Our target is a ferritin family protein from Chloroflexota. The site we are looking at is a mostly helical surface, where leucines and small glycines lie between basic residues at one end and acidic residues and tryptophans at the other.

Here is the target sequence: MMDDAQKRMETLKKAMAIELKEKGFYLAAAEAAVNPVAKQLFERLALEEDVHAERFKAIEAELSKGHDWPVAVAAPSSGGAHLKAVVSAFNKGASPKYVVAARSELDAMKQAMAKELEAYDMYRTRASETGSQAEKKFYTTLAGEERGHHLALLDSYEYLTDPAGWYTVKEKWTLEG

We start from this two-helix minibinder of 63 residues: PLSIAELRRRAERYFGYFLDFSRDLAEMPDDFSPEARAYFAEQAEYAFRRYRIAIAEIERRLR

Predicted complex (target, then binder):
Amino acid sequence: MMDDAQKRMETLKKAMAIELKEKGFYLAAAEAAVNPVAKQLFERLALEEDVHAERFKAIEAELSKGHDWPVAVAAPSSGGAHLKAVVSAFNKGASPKYVVAARSELDAMKQAMAKELEAYDMYRTRASETGSQAEKKFYTTLAGEERGHHLALLDSYEYLTDPAGWYTVKEKWTLEG
Amino acid sequence: PLSIAELRRRAERYFGYFLDFSRDLAEMPDDFSPEARAYFAEQAEYAFRRYRIAIAEIERRLR
Repeated sequence: MMDDAQKRMETLKKAMAIELKEKGFYLAAAEAAVNPVAKQLFERLALEEDVHAERFKAIEAELSKGHDWPVAVAAPSSGGAHLKAVVSAFNKGASPKYVVAARSELDAMKQAMAKELEAYDMYRTRASETGSQAEKKFYTTLAGEERGHHLALLDSYEYLTDPAGWYTVKEKWTLEG
Repeated sequence: PLSIAELRRRAERYFGYFLDFSRDLAEMPDDFSPEARAYFAEQAEYAFRRYRIAIAEIERRLR
């Protein structure tokens, strides 16, 4: 049976690798994207995965010095504001007749949604297993952010596949103003 | 326009997110930051609103 210290370090190394791979995926998807809603979404998600990777890097540095899991790294910085920015961009830059996404862009969003669920499951599992409150807070927050990413991808995918249908459900309550 | 079956699938997905964020918020320790609590609450509220939009459209079509 693997002890908790081994599970902690294995999860940390795996998570760092996953976050860096996801950042690379989003950067490549943003570079290839032509549809401005898809491009903006992929760029924002790349930035958020970079933040996640930096959080893990900081934690690894503290643990390697013999310090405990840092208390101060848990707060999300952009979830609600990020979602509002995506919705606002739909209003400002897109109209139903111009927002048809390429199949490759839609496929990348579906791929991304699957990856976000896998990351979510891993972080929720570690949050449930750890005896450390600081570690639990950290992974609980990260899992919530990954679910927020999945929600943003899902909403954008539905908008891009049926912009007219999206508007007909009176999206004014999903807008900032 | 979306079919009723598609609207139901959409409603199920958004309601699932609402439940997940709400569960995390309810299980959140008292010493979680106000910013983390706000994030989870905002996501739950957004998911619930998307659910209600889908339900309202289904109800409109079945009237």

At each step, a script makes mutations in the best design so far, which we will call the working design. All the structures and outcomes we discuss come from computation, and none from a binding experiment.

## Step 1: Tyr17Phe/Tyr46His

We begin with Tyr17Phe/Tyr46His, and predicted affinity increases. On the binder's first helix, Phe17 gives up a hydrogen bond to target His150 but still lies against Arg147, His150 and Leu151, suggesting that the ring matters more than the hydroxyl. On the second helix, His46 keeps the hydrogen bond to target Asp155 and the contact with Leu151, while trading Leu83 for Trp173. We cannot separate their contributions, and both enter the working design.

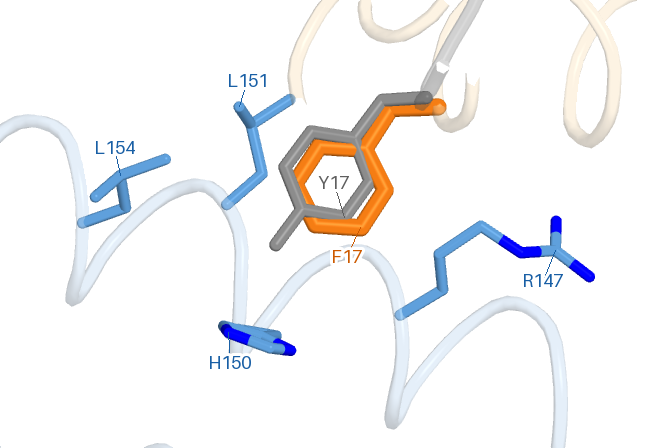
Tyr17Phe, with the old side chain in gray, the new one in orange, and target Arg147, His150, Leu151 and Leu154 in blue. Only one of the repeated predictions is pictured each time, with dashes for its possible hydrogen bonds; some don't hold up in repeat predictions, and the text doesn't count them.

## Step 2: Arg10Lys/Phe17Thr/Phe32Ser

Arg10Lys/Phe17Thr/Phe32Ser is expected to be a much weaker binder. It cannot be placed reliably on the target, so we reason from the old contacts. Binder Arg10 forms a salt bridge with target Glu158, and Phe32, in the binder's loop, leans on target Lys137. Lysine preserves the charge, but small polar residues replace both aromatic rings, so lost packing is a plausible cause.

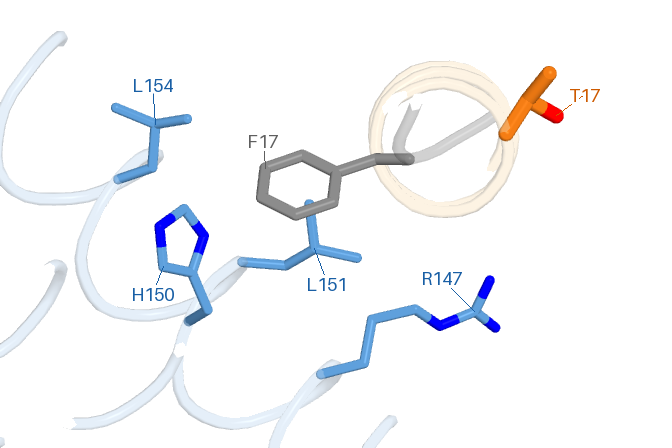
Phe17Thr beside target Arg147, His150, Leu151 and Leu154.

## Step 3: Phe32Tyr

With Phe32Tyr, predicted affinity is essentially unchanged. The ring still rests on target Lys137, and the added hydroxyl makes a hydrogen bond to that residue's backbone. Such a bond may bring little because both partners could otherwise bond to water. We keep phenylalanine.

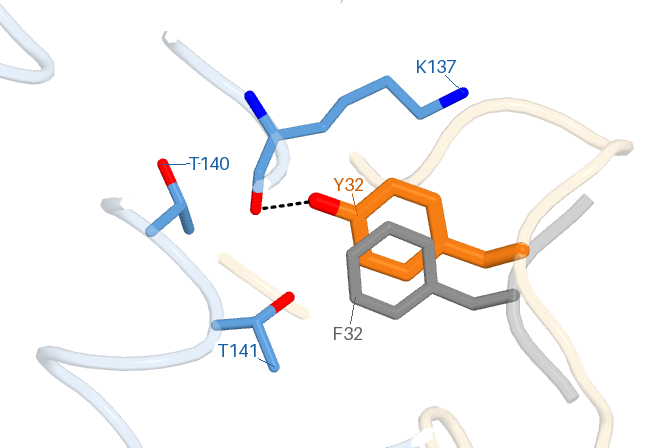
Phe32Tyr near target Lys137, Thr140 and Thr141.

## Step 4: Tyr14Pro/Ser33His

The calculation strongly disfavors Tyr14Pro/Ser33His and finds no dependable bound structure. Binder Tyr14 ordinarily covers target Leu151 and Leu154 and hydrogen-bonds to Glu158, whereas Ser33 in the binder's loop only grazes target Pro76. Proline is the likelier culprit, since it removes the ring and interrupts the helix's backbone hydrogen bonding.

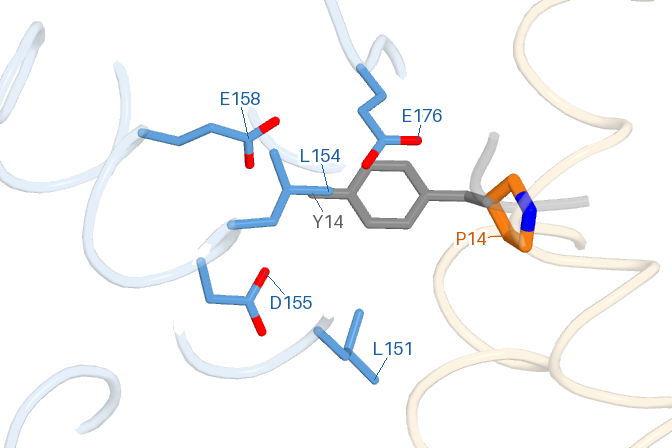
Tyr14Pro with target Leu151, Leu154, Asp155 and Glu158.

## Step 5: Ile55Met

Next comes Ile55Met, which is expected to be a stronger binder. Neither side chain at this second-helix position makes lasting contact with the target. Elsewhere, binder Asp24 recovers a salt bridge to target Arg124 that disappeared in step 1, but the contacts do not explain how methionine helps. Met55 joins the working design.

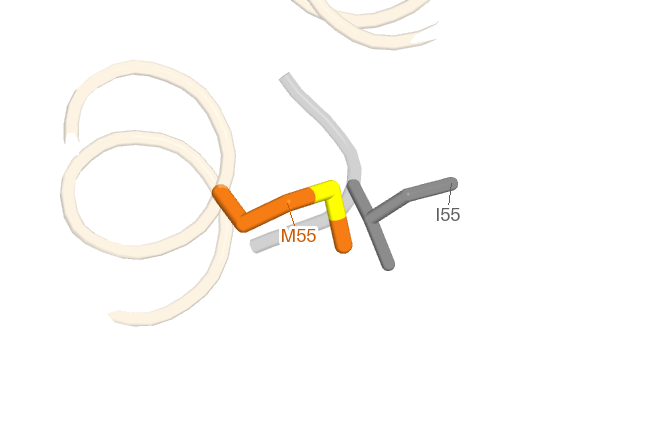
Ile55Met, with no target residue near enough to draw.

## Step 6: Phe17Ala/Asp24Asn/Glu35Lys

Predicted affinity decreases sharply with Phe17Ala/Asp24Asn/Glu35Lys, and the binder's placement becomes uncertain. Alanine removes the ring that now spans target Arg147, His150, Leu151 and Leu154. Asparagine removes the charge paired with target Arg124, and Lys35 reverses a binder charge on the fringe, near target Pro76. Both packing and electrostatics may suffer.

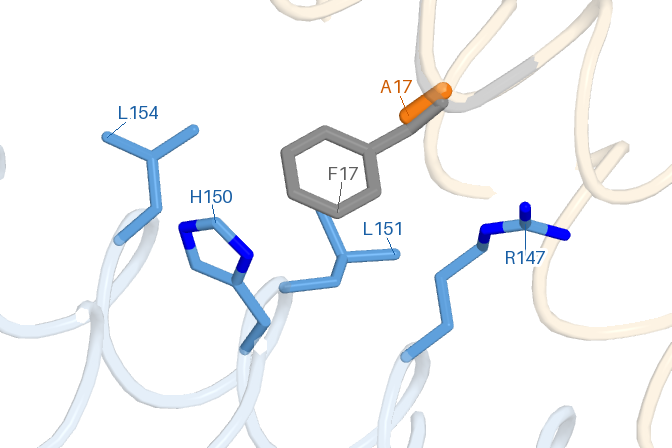
Phe17Ala, overlaid on the earlier pose, with target Arg147, His150, Leu151 and Leu154.

## Step 7: Ala36Lys/Arg63Lys

Ala36Lys/Arg63Lys is heavily disfavored by the calculation, with no trustworthy complex to inspect. Arg63, at the binder's end, has no persistent target partner, while Ala36 on its second helix just brushes target Pro76 and Thr141. A long, charged lysine may not fit where that methyl group sits.

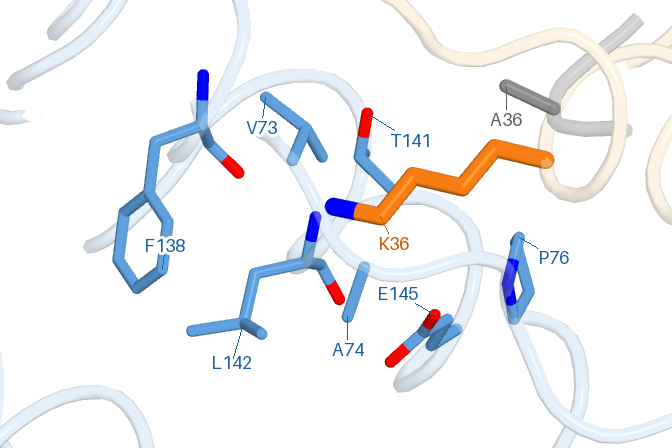
Ala36Lys, overlaid on the earlier pose, near target Pro76, Phe138, Thr141 and Glu145.

## Step 8: Phe17Leu/Arg49Val/Arg52Pro

Now take Phe17Leu/Arg49Val/Arg52Pro, which is expected to be a far weaker binder. Its bound arrangement is unresolved. Neither binder arginine steadily touches the target beforehand, but proline, and to a lesser degree valine, could destabilize the second helix. Leucine, meanwhile, is hydrophobic but lacks the broad, flat face of Phe17.

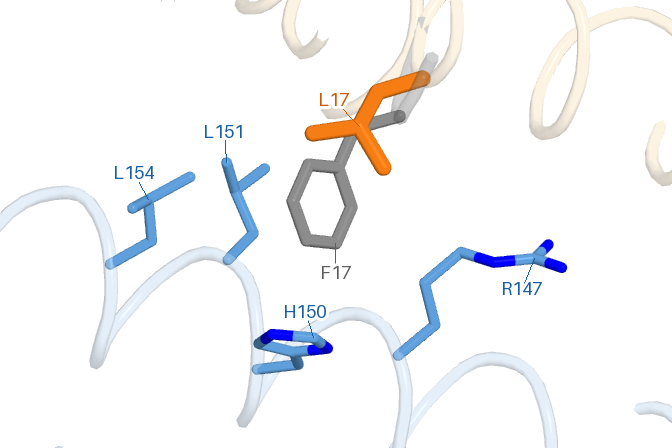
Phe17Leu, overlaid on the earlier pose, with target Arg147, His150, Leu151 and Leu154.

## Step 9: Arg10Lys/Phe17Leu/Arg52Met

With Arg10Lys/Phe17Leu/Arg52Met, predicted affinity decreases steeply, and again no clear placement emerges. This time there is no proline to blame, which adds to our suspicion of leucine at binder position 17. Still, the shorter Lys10 might also pair less well with target Glu158.

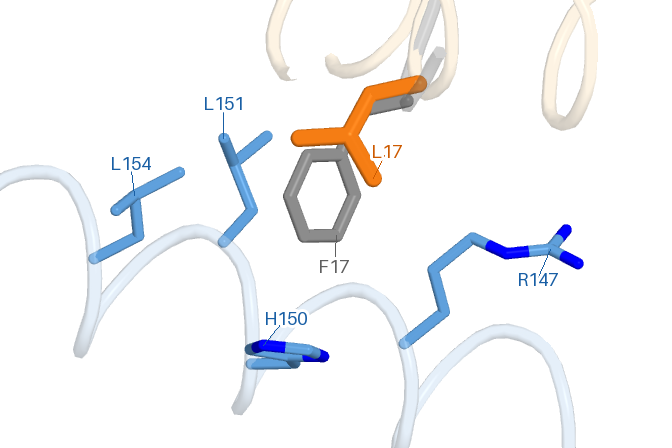
Phe17Leu in this variant, laid onto the earlier pose beside target Arg147, His150, Leu151 and Leu154.

## Step 10: Phe21Tyr/Phe32Leu/Tyr39Phe

Phe21Tyr/Phe32Leu/Tyr39Phe is strongly disfavored by the calculation and yields no convincing complex. Binder Phe21 sits against target Gly144 and Arg147, where an extra hydroxyl could be crowded. Leucine removes the loop's ring from target Lys137 and Thr140, and binder Tyr39, which lies against target Glu145, loses its hydroxyl. Any of these modest chemical changes could be responsible.

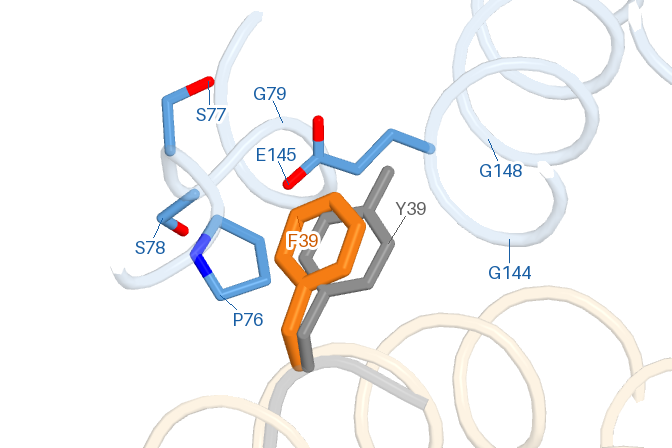
Tyr39Phe, overlaid on the earlier pose, near target Pro76, Gly79, Gly144 and Glu145.

## Step 11: Arg10Asn/Phe17His/Ala36Tyr

Arg10Asn/Phe17His/Ala36Tyr is expected to be a much weaker binder, and its new contacts cannot be read with confidence. Asparagine cannot keep the salt bridge to target Glu158, and histidine offers the target's leucines a smaller, more polar ring. Tyrosine, like lysine earlier, may be too bulky for binder position 36.

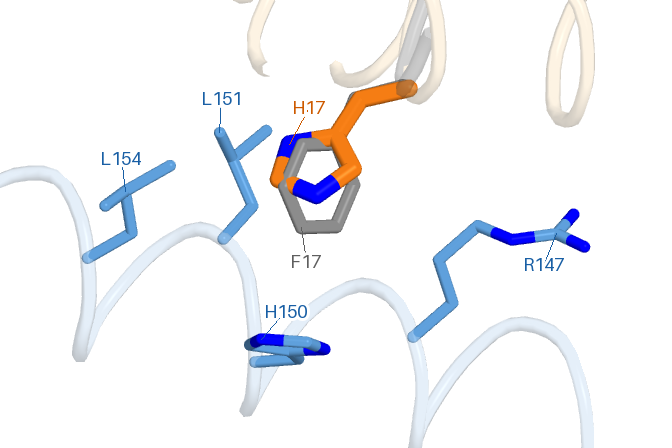
Phe17His, overlaid on the earlier pose, with target Arg147, His150, Leu151 and Leu154.

## Step 12: Arg49Glu

With Arg49Glu alone, predicted affinity decreases greatly, and the binder has no well-defined position. Binder Arg49 has no steady target contact here, so lost contacts do not explain this. Perhaps its positive charge complements the target's nearby C-terminal stretch, where Glu176 could repel a glutamate.

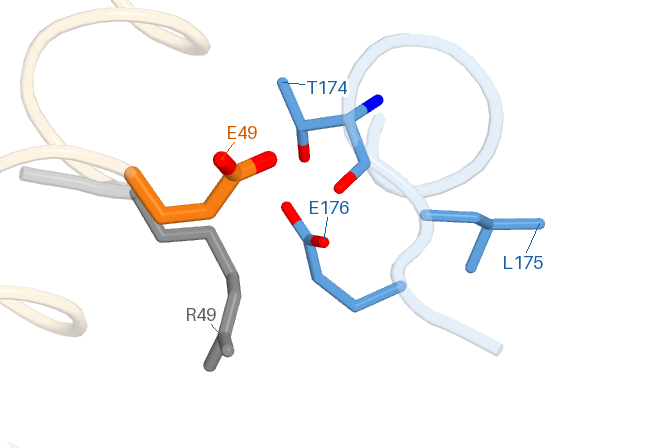
Arg49Glu, overlaid on the earlier pose, near target Thr174, Leu175 and Glu176.

## Step 13: Phe32Tyr

Phe32Tyr returns, now alongside Met55, and is disfavored by the calculation. Tyrosine again touches target Lys137 and bonds to its backbone, but loses the contact that phenylalanine now makes with Thr140. The binder also shifts, and its Arg50 leaves target Trp166. In neither background does the extra hydrogen bond bring a predicted gain.

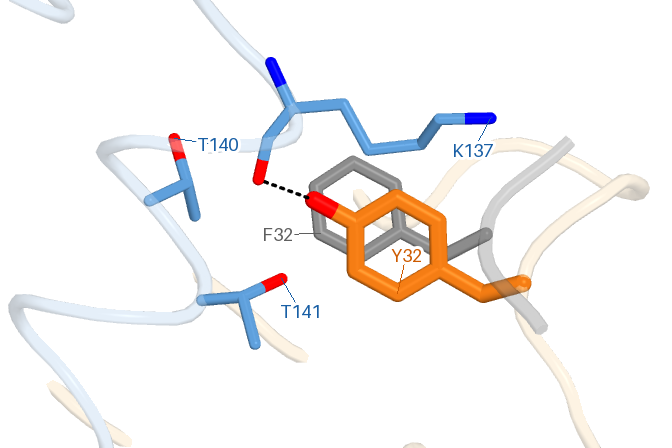
Phe32Tyr beside target Lys137, Thr140 and Thr141.

## Step 14: Pro1Met/Leu19Glu/Gln43Tyr

For Pro1Met/Leu19Glu/Gln43Tyr, predicted affinity increases. On the binder's second helix, Gln43 only skims the target, whereas Tyr43 packs against target Leu83 and Gly148 and hydrogen-bonds to the backbone of Gly80. Glycines leave room for a ring to approach the main chain. Binder Met1 scarcely reaches target Asp162, and Glu19 has no steady partner, so tyrosine is the likeliest contributor, though it is not tested alone.

Elsewhere, binder Arg13 gains a salt bridge to target Glu158, and binder Arg23 engages target Tyr120 and Arg124. Some contacts go, including the bridge from binder Arg50 to target Asp155. We carry all three mutations forward.

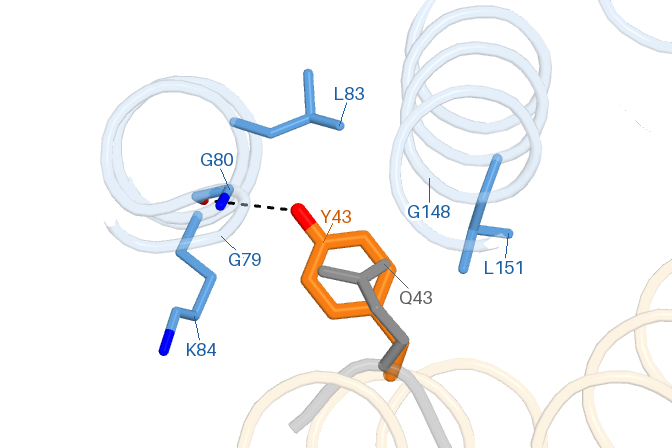
Gln43Tyr among target Gly80, Leu83, Gly148 and Leu151.

## Step 15: Phe17Tyr/Ile53Val

Phe17Tyr/Ile53Val is expected to be a far weaker binder. Tyrosine restores the hydrogen bond to target His150 but loses touch with Leu154. On the second helix, the shorter valine gives up packing against target Glu171 and only grazes Trp166, Thr168 and Val169. Binder Arg23 also loses its hydrogen bond and packing. Polar contacts gained elsewhere apparently fail to compensate, though we cannot blame either mutation alone.

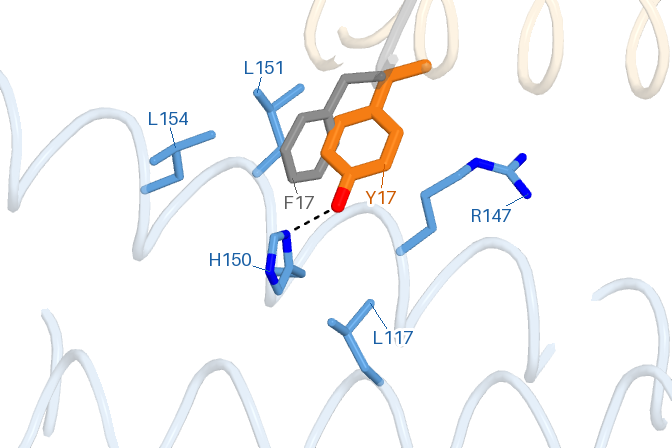
Phe17Tyr with target Leu117, Arg147, His150, Leu151 and Leu154.

## Step 16: Arg23Glu

With Arg23Glu, predicted affinity decreases sharply. You might expect the opposite, because binder Arg23 sits near the like charge of target Arg124, and glutamate does form a salt bridge there. But arginine packs against Arg124 and hydrogen-bonds to target Tyr120, and both contacts vanish. Binder Asp24 also loses target Tyr120, and binder Glu27 loses its bridge to Arg124. Another acid may simply compete with its neighbors.

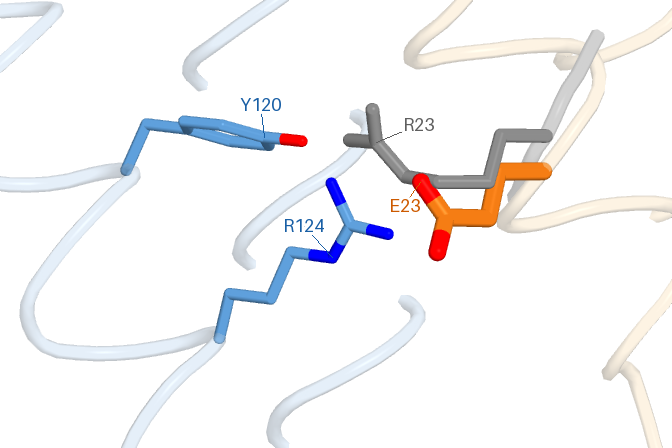
Arg23Glu beside target Tyr120 and Arg124.

## Step 17: Tyr14Phe/Arg49Leu/Ala56Thr

Tyr14Phe/Arg49Leu/Ala56Thr is strongly disfavored by the calculation, leaving no reliable bound model. Phenylalanine cannot make the hydrogen bond that binder Tyr14 now offers target Asp155. Leucine removes the charge of binder Arg49, which now rests on target Trp173, while binder Ala56 has no steady contact to lose. The missing hydroxyl and the missing charge are both plausible causes.

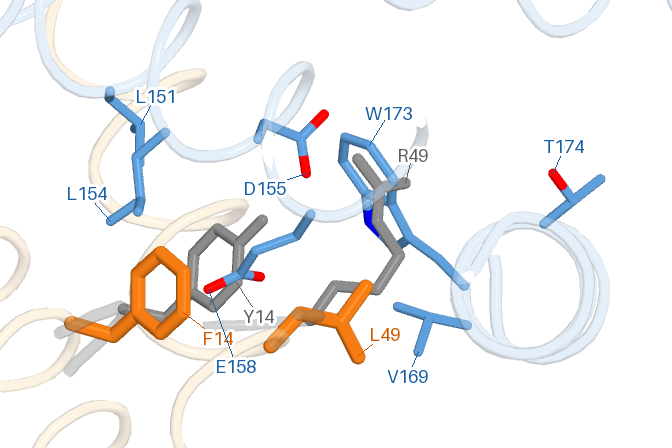
Tyr14Phe and Arg49Leu with target Leu151, Leu154, Asp155, Glu158 and Trp173.

## What this target wants

The best design overall comes from step 14 and carries Pro1Met/Tyr17Phe/Leu19Glu/Gln43Tyr/Tyr46His/Ile55Met. It is expected to be a much stronger binder than our starting design, and its interface is predicted with confidence.

Here is its sequence: MLSIAELRRRAERYFGFFEDFSRDLAEMPDDFSPEARAYFAEYAEHAFRRYRIAMAEIERRLR

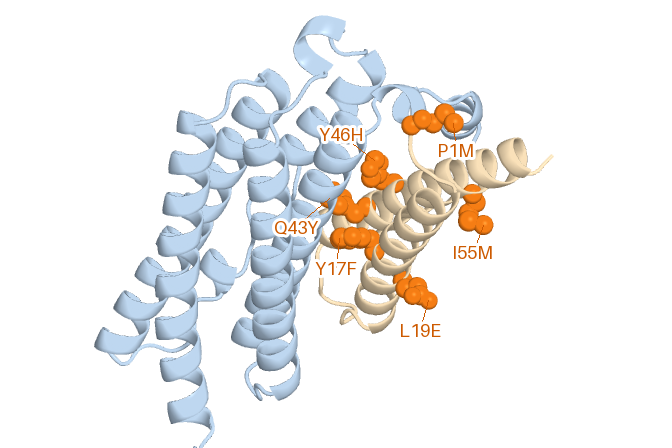
The final complex, with the target in pale blue, the binder in pale orange, and side chains that differ from the start as orange spheres.

The predictions favor an aromatic center. Binder Tyr14 and Phe17 cover target Leu151 and Leu154, and binder Phe21 rests on target Arg147. The binder's Tyr39, Phe40 and Tyr43 lie over the target's glycines, while its Tyr14 and His46 hydrogen-bond to target Asp155. At the edges, binder Phe32 and Ile53 supply further packing.

Around that center, the favored design matches charges, with binder Arg10 and Arg13 facing target Glu158, and binder Asp20, Asp24, Glu27 and Asp31 facing target Arg147, Arg124 and Lys137. Single mutations support arginine over glutamate at binder positions 23 and 49, and methionine over isoleucine at 55.

With less certainty, because the mutations come in groups, the predictions argue against prolines within the helices, bulk at binder position 36, and replacing Phe17. They also favor keeping existing packing over trading it for a new hydrogen bond or salt bridge.